Fitting a minibinder to an ArsR-type helix-turn-helix protein

A site that mixes oily side chains with exposed backbone, glutamine amides and a charged arginine poses a chemical problem: a binder must cover the nonpolar parts while giving the polar groups partners to replace the water they lose. Here that site belonged to an HTH arsR-type domain-containing protein from Psittacicella, and the binder was a helical miniprotein of 88 residues. All structures and binding effects described here were inferred by computation, not observed in experiments.

Target sequence: MDIAKFSEIASALANENRVKIMSFIAEHGEQCAQGLLEHFHFSQPTMSQHIRVLRQSQLLIMRKEGRWQFFAINTALLNEFNAFIKTRMIDPISLEDLNPAFVNRLKFDYQKKSK

Starting binder: GLQPILEEGFELANFLGIEDMKKLFDKLFAAEDASKNAPGLAKARIREAIAVAREIIRKLEAKGPKYQDLADNLKKVVAKLEAYIRNN

The two are predicted to dock like this:
């Protein structure tokens, strides 16, 4: 995940209602548009706009049965987003006495193995 | 043309209860199929889709103000379909 993609995902999540939609789908599983509309107090156009933003960032994956649309969490993308935060913001390795190129390679390899 | 109007109808139908969604899908699919494979039947299938959409609009307005925007957007699709019939 590069910085541009990270920023796009962060922008899509920078709305309380979109975070609530993501949390609801994560908790209850795959949802259709009608199920989301019934659960939230939003009008149809407002819900449609939130779904569009979350889909454009790829945070939601749409599955179709004919024209019937279902929305699920993109867990792979969220894992990449979480890993970016962990390795770049929470737990960067500081190795002041080592070659910087070698240190950067160790940071990537170490983080992959620690889980 | 007709296809953008039908796509708008399909999108709005995803916000309906399952029975009404299936009814509107069936009529929109029939209009889409006729427009491609049996053009002489297209207007008749569009009129059937309009009739189903109007019944759904009535139900949505009876449910209360939360569903009024959805009803209004369906009314716009109906108006576009009626204009299509007049002009083709």
């Amino acid at each position: 995940m590069d910085i541009a993609k990270f920023s796009e995902i962060a922008s899509a999540l920078a709305n309380e209602n979109r975070v609530k939609i993501m949390s609801f789908i994560a908790e209850h599983g795959e949802q259709c548009a009608q199920g989301l509309l019934e659960h939230f107090h939003f009008s149809q156009p407002t819900m449609s706009q939130h779904i569009r933003v979350l889909r454009q960032s790829q945070l939601l994956i749409m599955r179709k049965e004919g024209r019937w649309q279902f929305f699920a969490i993109n867990t792979a993308l969220l894992n990449e987003f979480n890993a970016f935060i962990k390795t770049r913001m929470i737990d960067p390795i500081s190795l002041e006495d080592l070659n910087p190129a070698f240190v950067n390679r160790l940071k990537f390899d170490y983080q992959k193995k620690s889980k | 043309g007709l296809q953008p109007i039908l796509e708008e109808g399909f999108e709005l139908a995803n916000f309906l209860g399952i029975e009404d969604m299936k009814k509107l899908f069936d009529k929109l699919f029939a209009a889409e199929d006729a427009s491609k494979n049996a053009p002489g039947l297209a207007k008749a299938r569009i009129r059937e889709a309009i009739a189903v959409a109007r019944e759904i609009i009535r139900k949505l307005e009876a449910k209360g103000p939360k569903y009024q925007d959805l009803a209004d957007n369906l009314k716009k699709v109906v108006a576009k379909l009626e204009a299509y019939i007049r002009n083709n």

Each step mutated the parent sequence, meaning the best binder so far, and was judged against it.

The first step was p.Gln3His, in the binder's first helix, where glutamine only grazed target Arg67. Predicted affinity was much lower, and the mutation was dropped. No reliable bound arrangement emerged, which so marginal a contact did not explain.

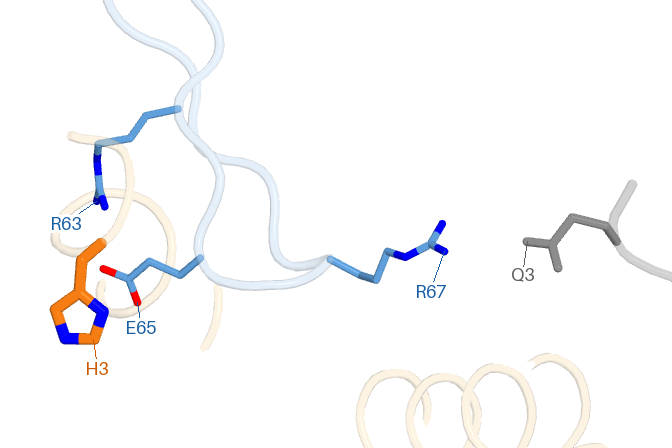
The p.Gln3His variant overlaid on the parent pose near target Arg63, Glu65 and Arg67, with the old side chain gray, the new one orange and target residues blue. In every panel, a dashed line is a polar contact in that particular model; the discussion ignores those that don't recur across predictions.

Next came p.Phe15Tyr with p.Leu70Ile. Binder Phe15, in the first helix, nestled among target Ala33, Leu37, Gln44, Met47 and Ser48, while Leu70, in the binder's fourth helix, rested against target Gln44. The pair was predicted to impair binding severely and was discarded. The variant could not be placed with confidence; an added hydroxyl or a relocated branch may have spoiled the fit.

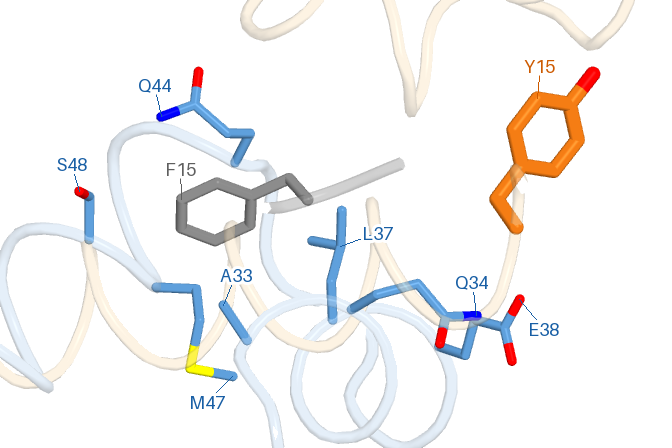
The p.Phe15Tyr mutation overlaid on the parent pose, among target Ala33, Leu37, Gln44, Met47 and Ser48.

The following step combined p.Ile18Pro and p.Asp69Leu. The second-helix isoleucine had touched target Trp68, and the fourth-helix aspartate lay against target Ser43 and Pro45. This was a better predicted binder and became the parent sequence. Binder Pro18 had no stable contact, Leu69 leaned on target Pro45, and binder Lys66 gained packing against target Leu37. Leucine plausibly suited the target's nonpolar proline ring better than a carboxylate did, though either mutation could have been responsible.

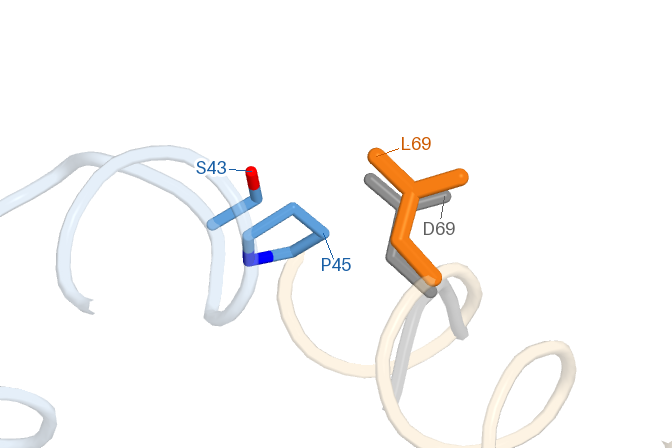
The p.Asp69Leu mutation beside target Ser43 and Pro45.

With p.Ala30Glu, a charge replaced a second-helix alanine that had no lasting target contact. Predicted affinity was essentially unchanged, and the parent sequence stayed. The glutamate found no partner either, probably explaining the indifference, although binder Phe29 and Lys66 lost their respective packing against target Arg67 and Leu37.

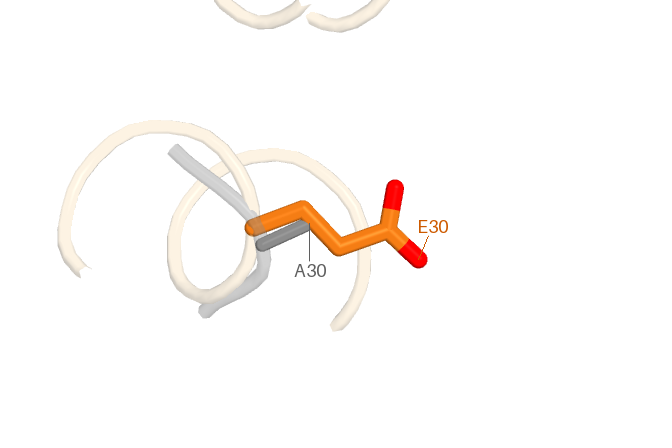
The p.Ala30Glu mutation, with no target residue near enough to draw.

Then p.Asn14Gln was paired with p.Tyr67Glu. The first-helix asparagine hydrogen-bonded backbone to backbone with target Gln34, bonded to the backbone of target Arg67 and Gln69, and pressed against the latter. The fourth-helix tyrosine covered target Leu37. The result, a much poorer predicted binder, was set aside. It had no dependable pose, perhaps because the longer amide fitted badly or a charge sat poorly against leucine.

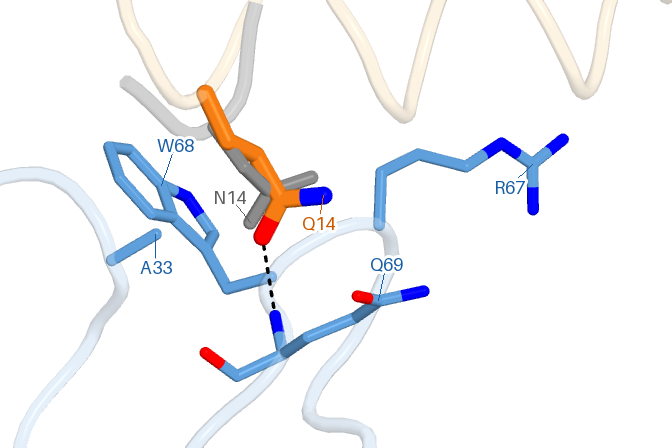
The p.Asn14Gln mutation near target Ala33, Arg67, Trp68 and Gln69.

In the first helix, p.Glu11Ala removed a glutamate that hydrogen-bonded to target Gln69. Predicted affinity fell sharply, so glutamate stayed. Alanine made no persistent contact, and binder Lys66 stopped packing against target Leu37. A methyl group cannot accept a hydrogen bond, which probably contributed.

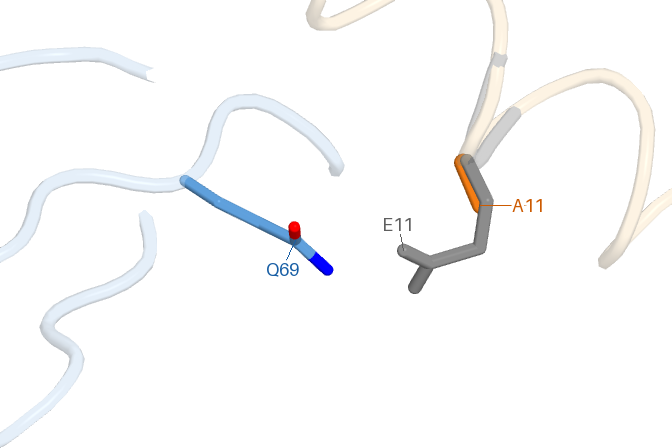
The p.Glu11Ala mutation beside target Gln69.

The mutation p.Lys66Phe replaced a fourth-helix lysine that hydrogen-bonded to the backbone of target Leu37 and Phe40 and lay along that leucine. It was predicted to impair binding and was not kept. The ring settled against target His41 and Phe42, while binder Phe29 lost touch with target Arg67. The new packing apparently did not repay the missing hydrogen bonds.

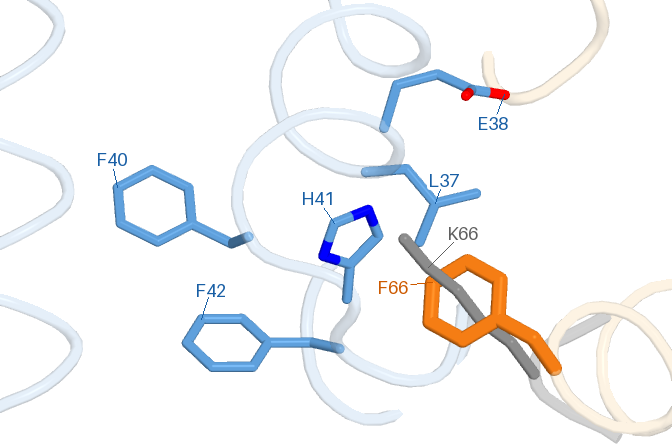
The p.Lys66Phe mutation with target Leu37, Glu38, Phe40, His41 and Phe42.

Another step joined p.Glu7Ile to p.Phe25Val. The first-helix glutamate had formed a salt bridge with target Arg67, and the second-helix phenylalanine lay against target Arg67 and Trp68. Predicted affinity was far lower, and both were dropped. Isoleucine held no contact, valine reached only the arginine, and binder Glu11 and Phe29 lost their contacts too. Lost charge, lost bulk or both could have been the cause.

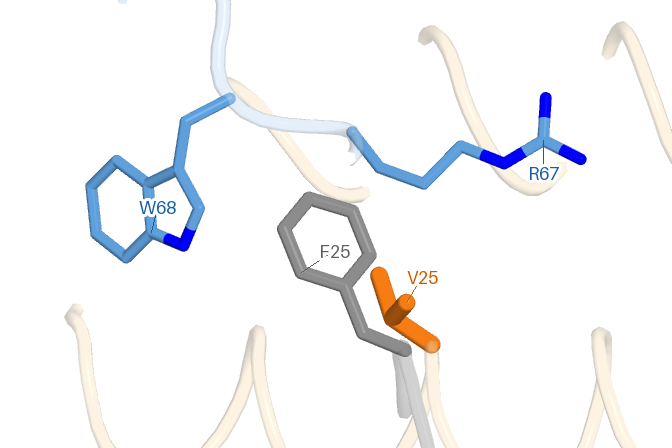
The p.Phe25Val mutation beside target Arg67 and Trp68.

The mutation p.Asn14Gln returned with p.Leu69Ala, altering the backbone-binding asparagine and the leucine on target Pro45. This made a poorer predicted binder, which was not retained. Both new residues kept their predecessors' contacts, and binder Pro18 met target Trp68, but binder Glu7, Glu11 and Phe29 lost their partners. The longer amide or smaller alanine may have shifted the binder.

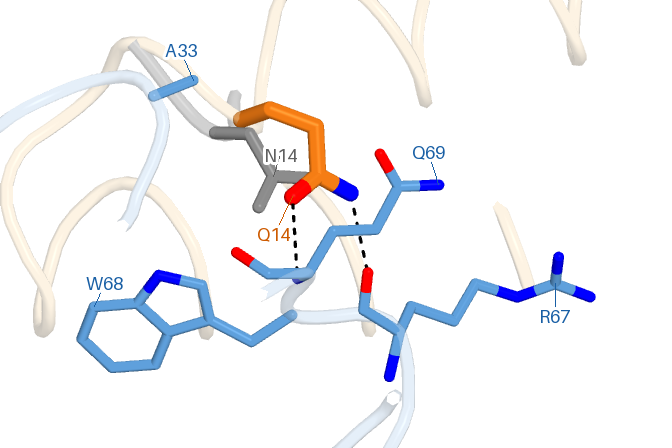
The p.Asn14Gln mutation with target Ala33, Arg67, Trp68 and Gln69.

In the second helix, p.Met21Leu exchanged a methionine resting on target Trp68. A large drop in predicted affinity ruled it out. No convincing complex formed in the prediction, suggesting that branched leucine could not follow the indole surface as flexible methionine had.

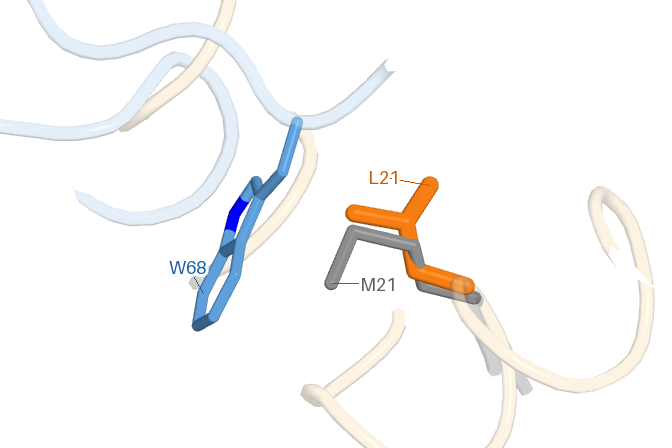
The p.Met21Leu variant overlaid on the parent pose beside target Trp68.

Next were p.Gly17Pro, at a loop glycine that brushed target Gln34, and p.Gly40Glu, at a third-helix glycine without a steady target contact. Together they were predicted to improve binding, and both entered the parent sequence. Proline still only brushed the glutamine and glutamate engaged nothing, so contacts offered no explanation. Replacing either flexible glycine may have steadied the binder's fold.

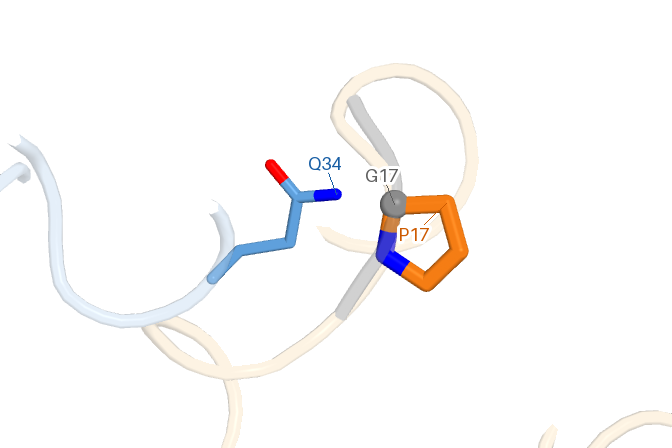
The p.Gly17Pro mutation near target Gln34.

The pair p.Asn14Ile and p.Phe15Tyr changed the backbone-binding asparagine and the phenylalanine seated among the target's helices. The variant was a far poorer predicted binder and was discarded. Tyrosine kept the ring's contacts. Isoleucine touched target Ala33 and Gln69 and retained the main-chain bond to Gln34, but lost the bonds to the target's Arg67 and Gln69 backbone, as expected without a side-chain amide. Binder Glu7 and Glu11 also disengaged, and target Trp68 traded binder Phe25 for Pro18. The missing amide was a plausible cause, though tyrosine could have contributed.

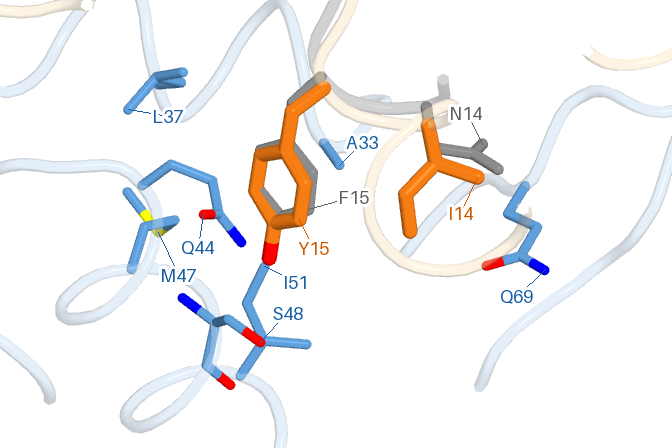
The p.Asn14Ile and p.Phe15Tyr mutations among target Ala33, Leu37, Gln44, Met47 and Gln69.

The same asparagine and phenylalanine then underwent p.Asn14His and p.Phe15Gln. Predicted affinity was much lower, leaving the parent sequence in place. The binder's position became uncertain; histidine may have misaligned the hydrogen bonds, or polar glutamine may have filled the ring's pocket badly.

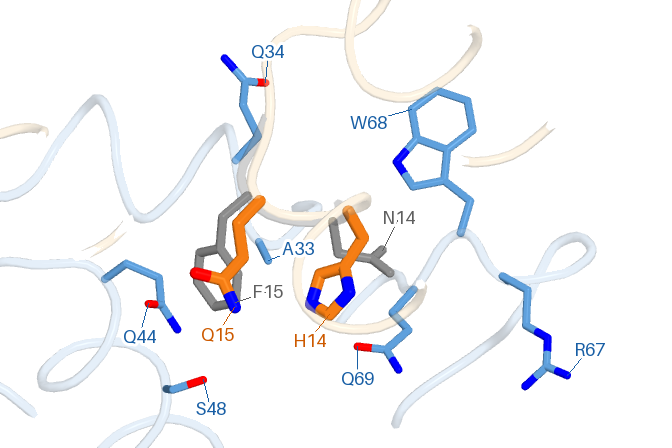
The p.Asn14His and p.Phe15Gln mutations overlaid on the parent pose near target Gln34, Gln44, Arg67 and Gln69.

On its own, p.Phe15Met replaced the ring lying against target Leu37, Met47 and their neighbors. It was predicted to impair binding greatly and was rejected. No trustworthy pose remained. Since methionine is also nonpolar, the pocket probably depended on the ring's size and flat shape.

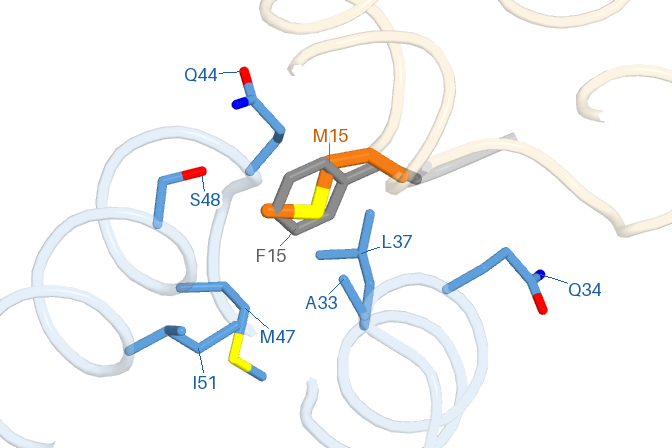
The p.Phe15Met mutation among target Ala33, Leu37, Gln44, Met47 and Ile51.

With p.Leu70Val, the binder's leucine against target Gln44 was shortened. This gave a much poorer predicted binder, so leucine remained. The complex could not be modelled confidently. Valine, like the isoleucine tried earlier, branches next to the backbone, which may have suited neither the helix nor the contact.

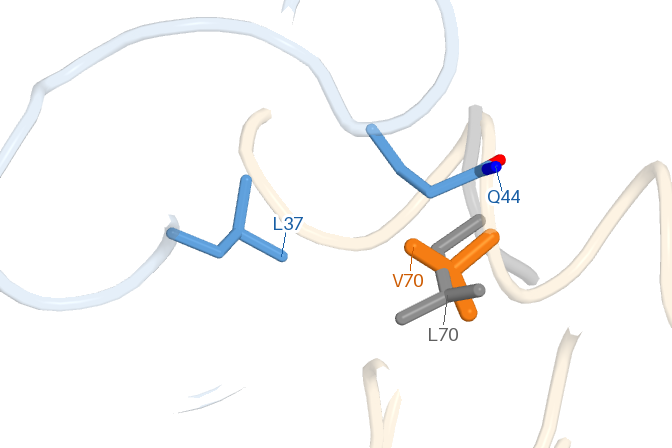
The p.Leu70Val mutation near target Leu37 and Gln44.

Then p.Pro18Ser replaced the second-helix proline, which by now just skimmed target Gln34. Predicted affinity was lower, and proline was kept. Serine only grazed target Trp68. Such faint contacts explained little; proline's rigidity may have helped organize the start of the helix.

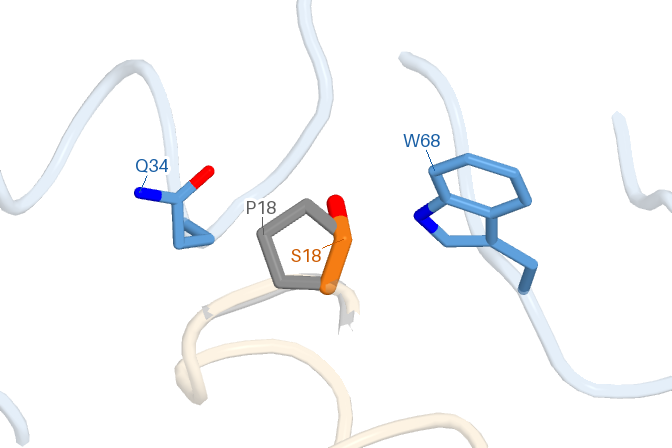
The p.Pro18Ser mutation near target Gln34 and Trp68.

The mutation p.Phe25Met changed the binder's ring against target Arg67 and Trp68. A poorer predicted binder resulted and was passed over. Methionine reached both residues, but a flexible chain probably matched their flat guanidinium and indole groups less well.

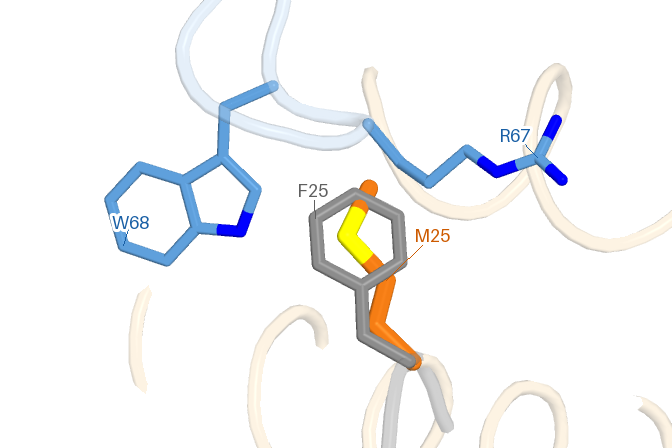
The p.Phe25Met mutation beside target Arg67 and Trp68.

One turn along the second helix, p.Phe29Asp replaced another ring resting on target Arg67. Predicted affinity was higher, and the mutation was adopted. Aspartate formed a salt bridge with that arginine, alongside the one from binder Glu32. Here, complementary charge appeared to be worth more than aromatic packing.

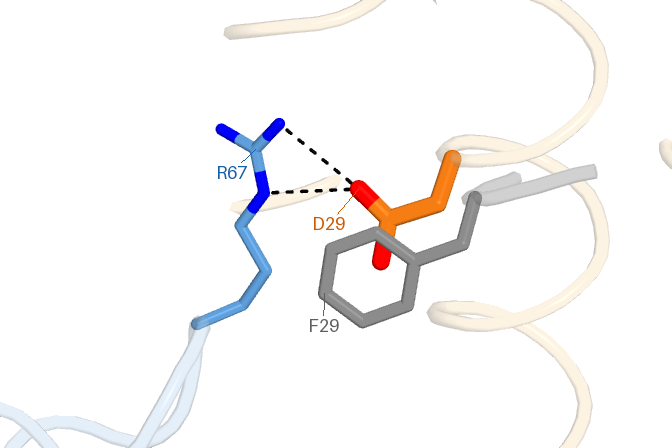
The p.Phe29Asp mutation beside target Arg67.

The best design therefore carried p.Gly17Pro, p.Ile18Pro, p.Phe29Asp, p.Gly40Glu and p.Asp69Leu. It was a far better predicted binder than the start, with a confidently modelled interface.

Final binder: GLQPILEEGFELANFLPPEDMKKLFDKLDAAEDASKNAPELAKARIREAIAVAREIIRKLEAKGPKYQLLADNLKKVVAKLEAYIRNN

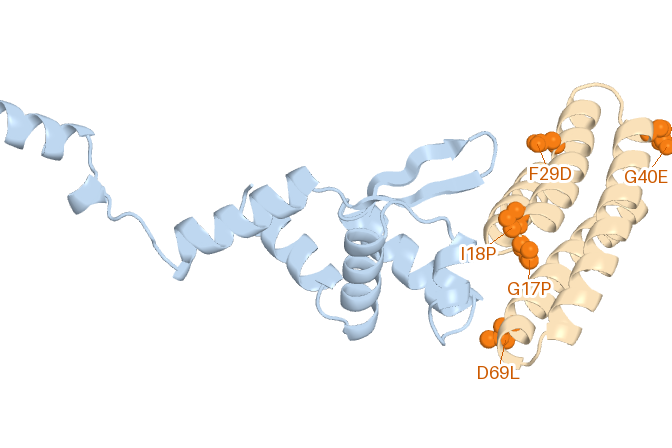
The whole final complex, with the target pale blue, the binder pale orange and side chains that differ from the start as orange spheres.

The predictions favored a binder with Phe15 filling the pocket among the target's helices and Asn14 offering a short amide to the target's backbone. Around target Arg67 and Trp68, they favored the binder's flexible Met21, aromatic Phe25 and acidic Asp29, supported by the untested Phe10 and Glu32. On the binder's fourth helix, they favored Lys66 for backbone hydrogen bonds and Leu70 against target Gln44, with binder Tyr67, Leu69 and Asn73 completing the interface. They also preferred binder Gln3, Glu11 and Pro18 to the single replacements tried, although none held a steady contact in the final model. The changes to avoid, by these predictions, were removing hydrogen-bonding groups and treating nonpolar side chains as interchangeable at binder positions 15, 21, 25 and 70.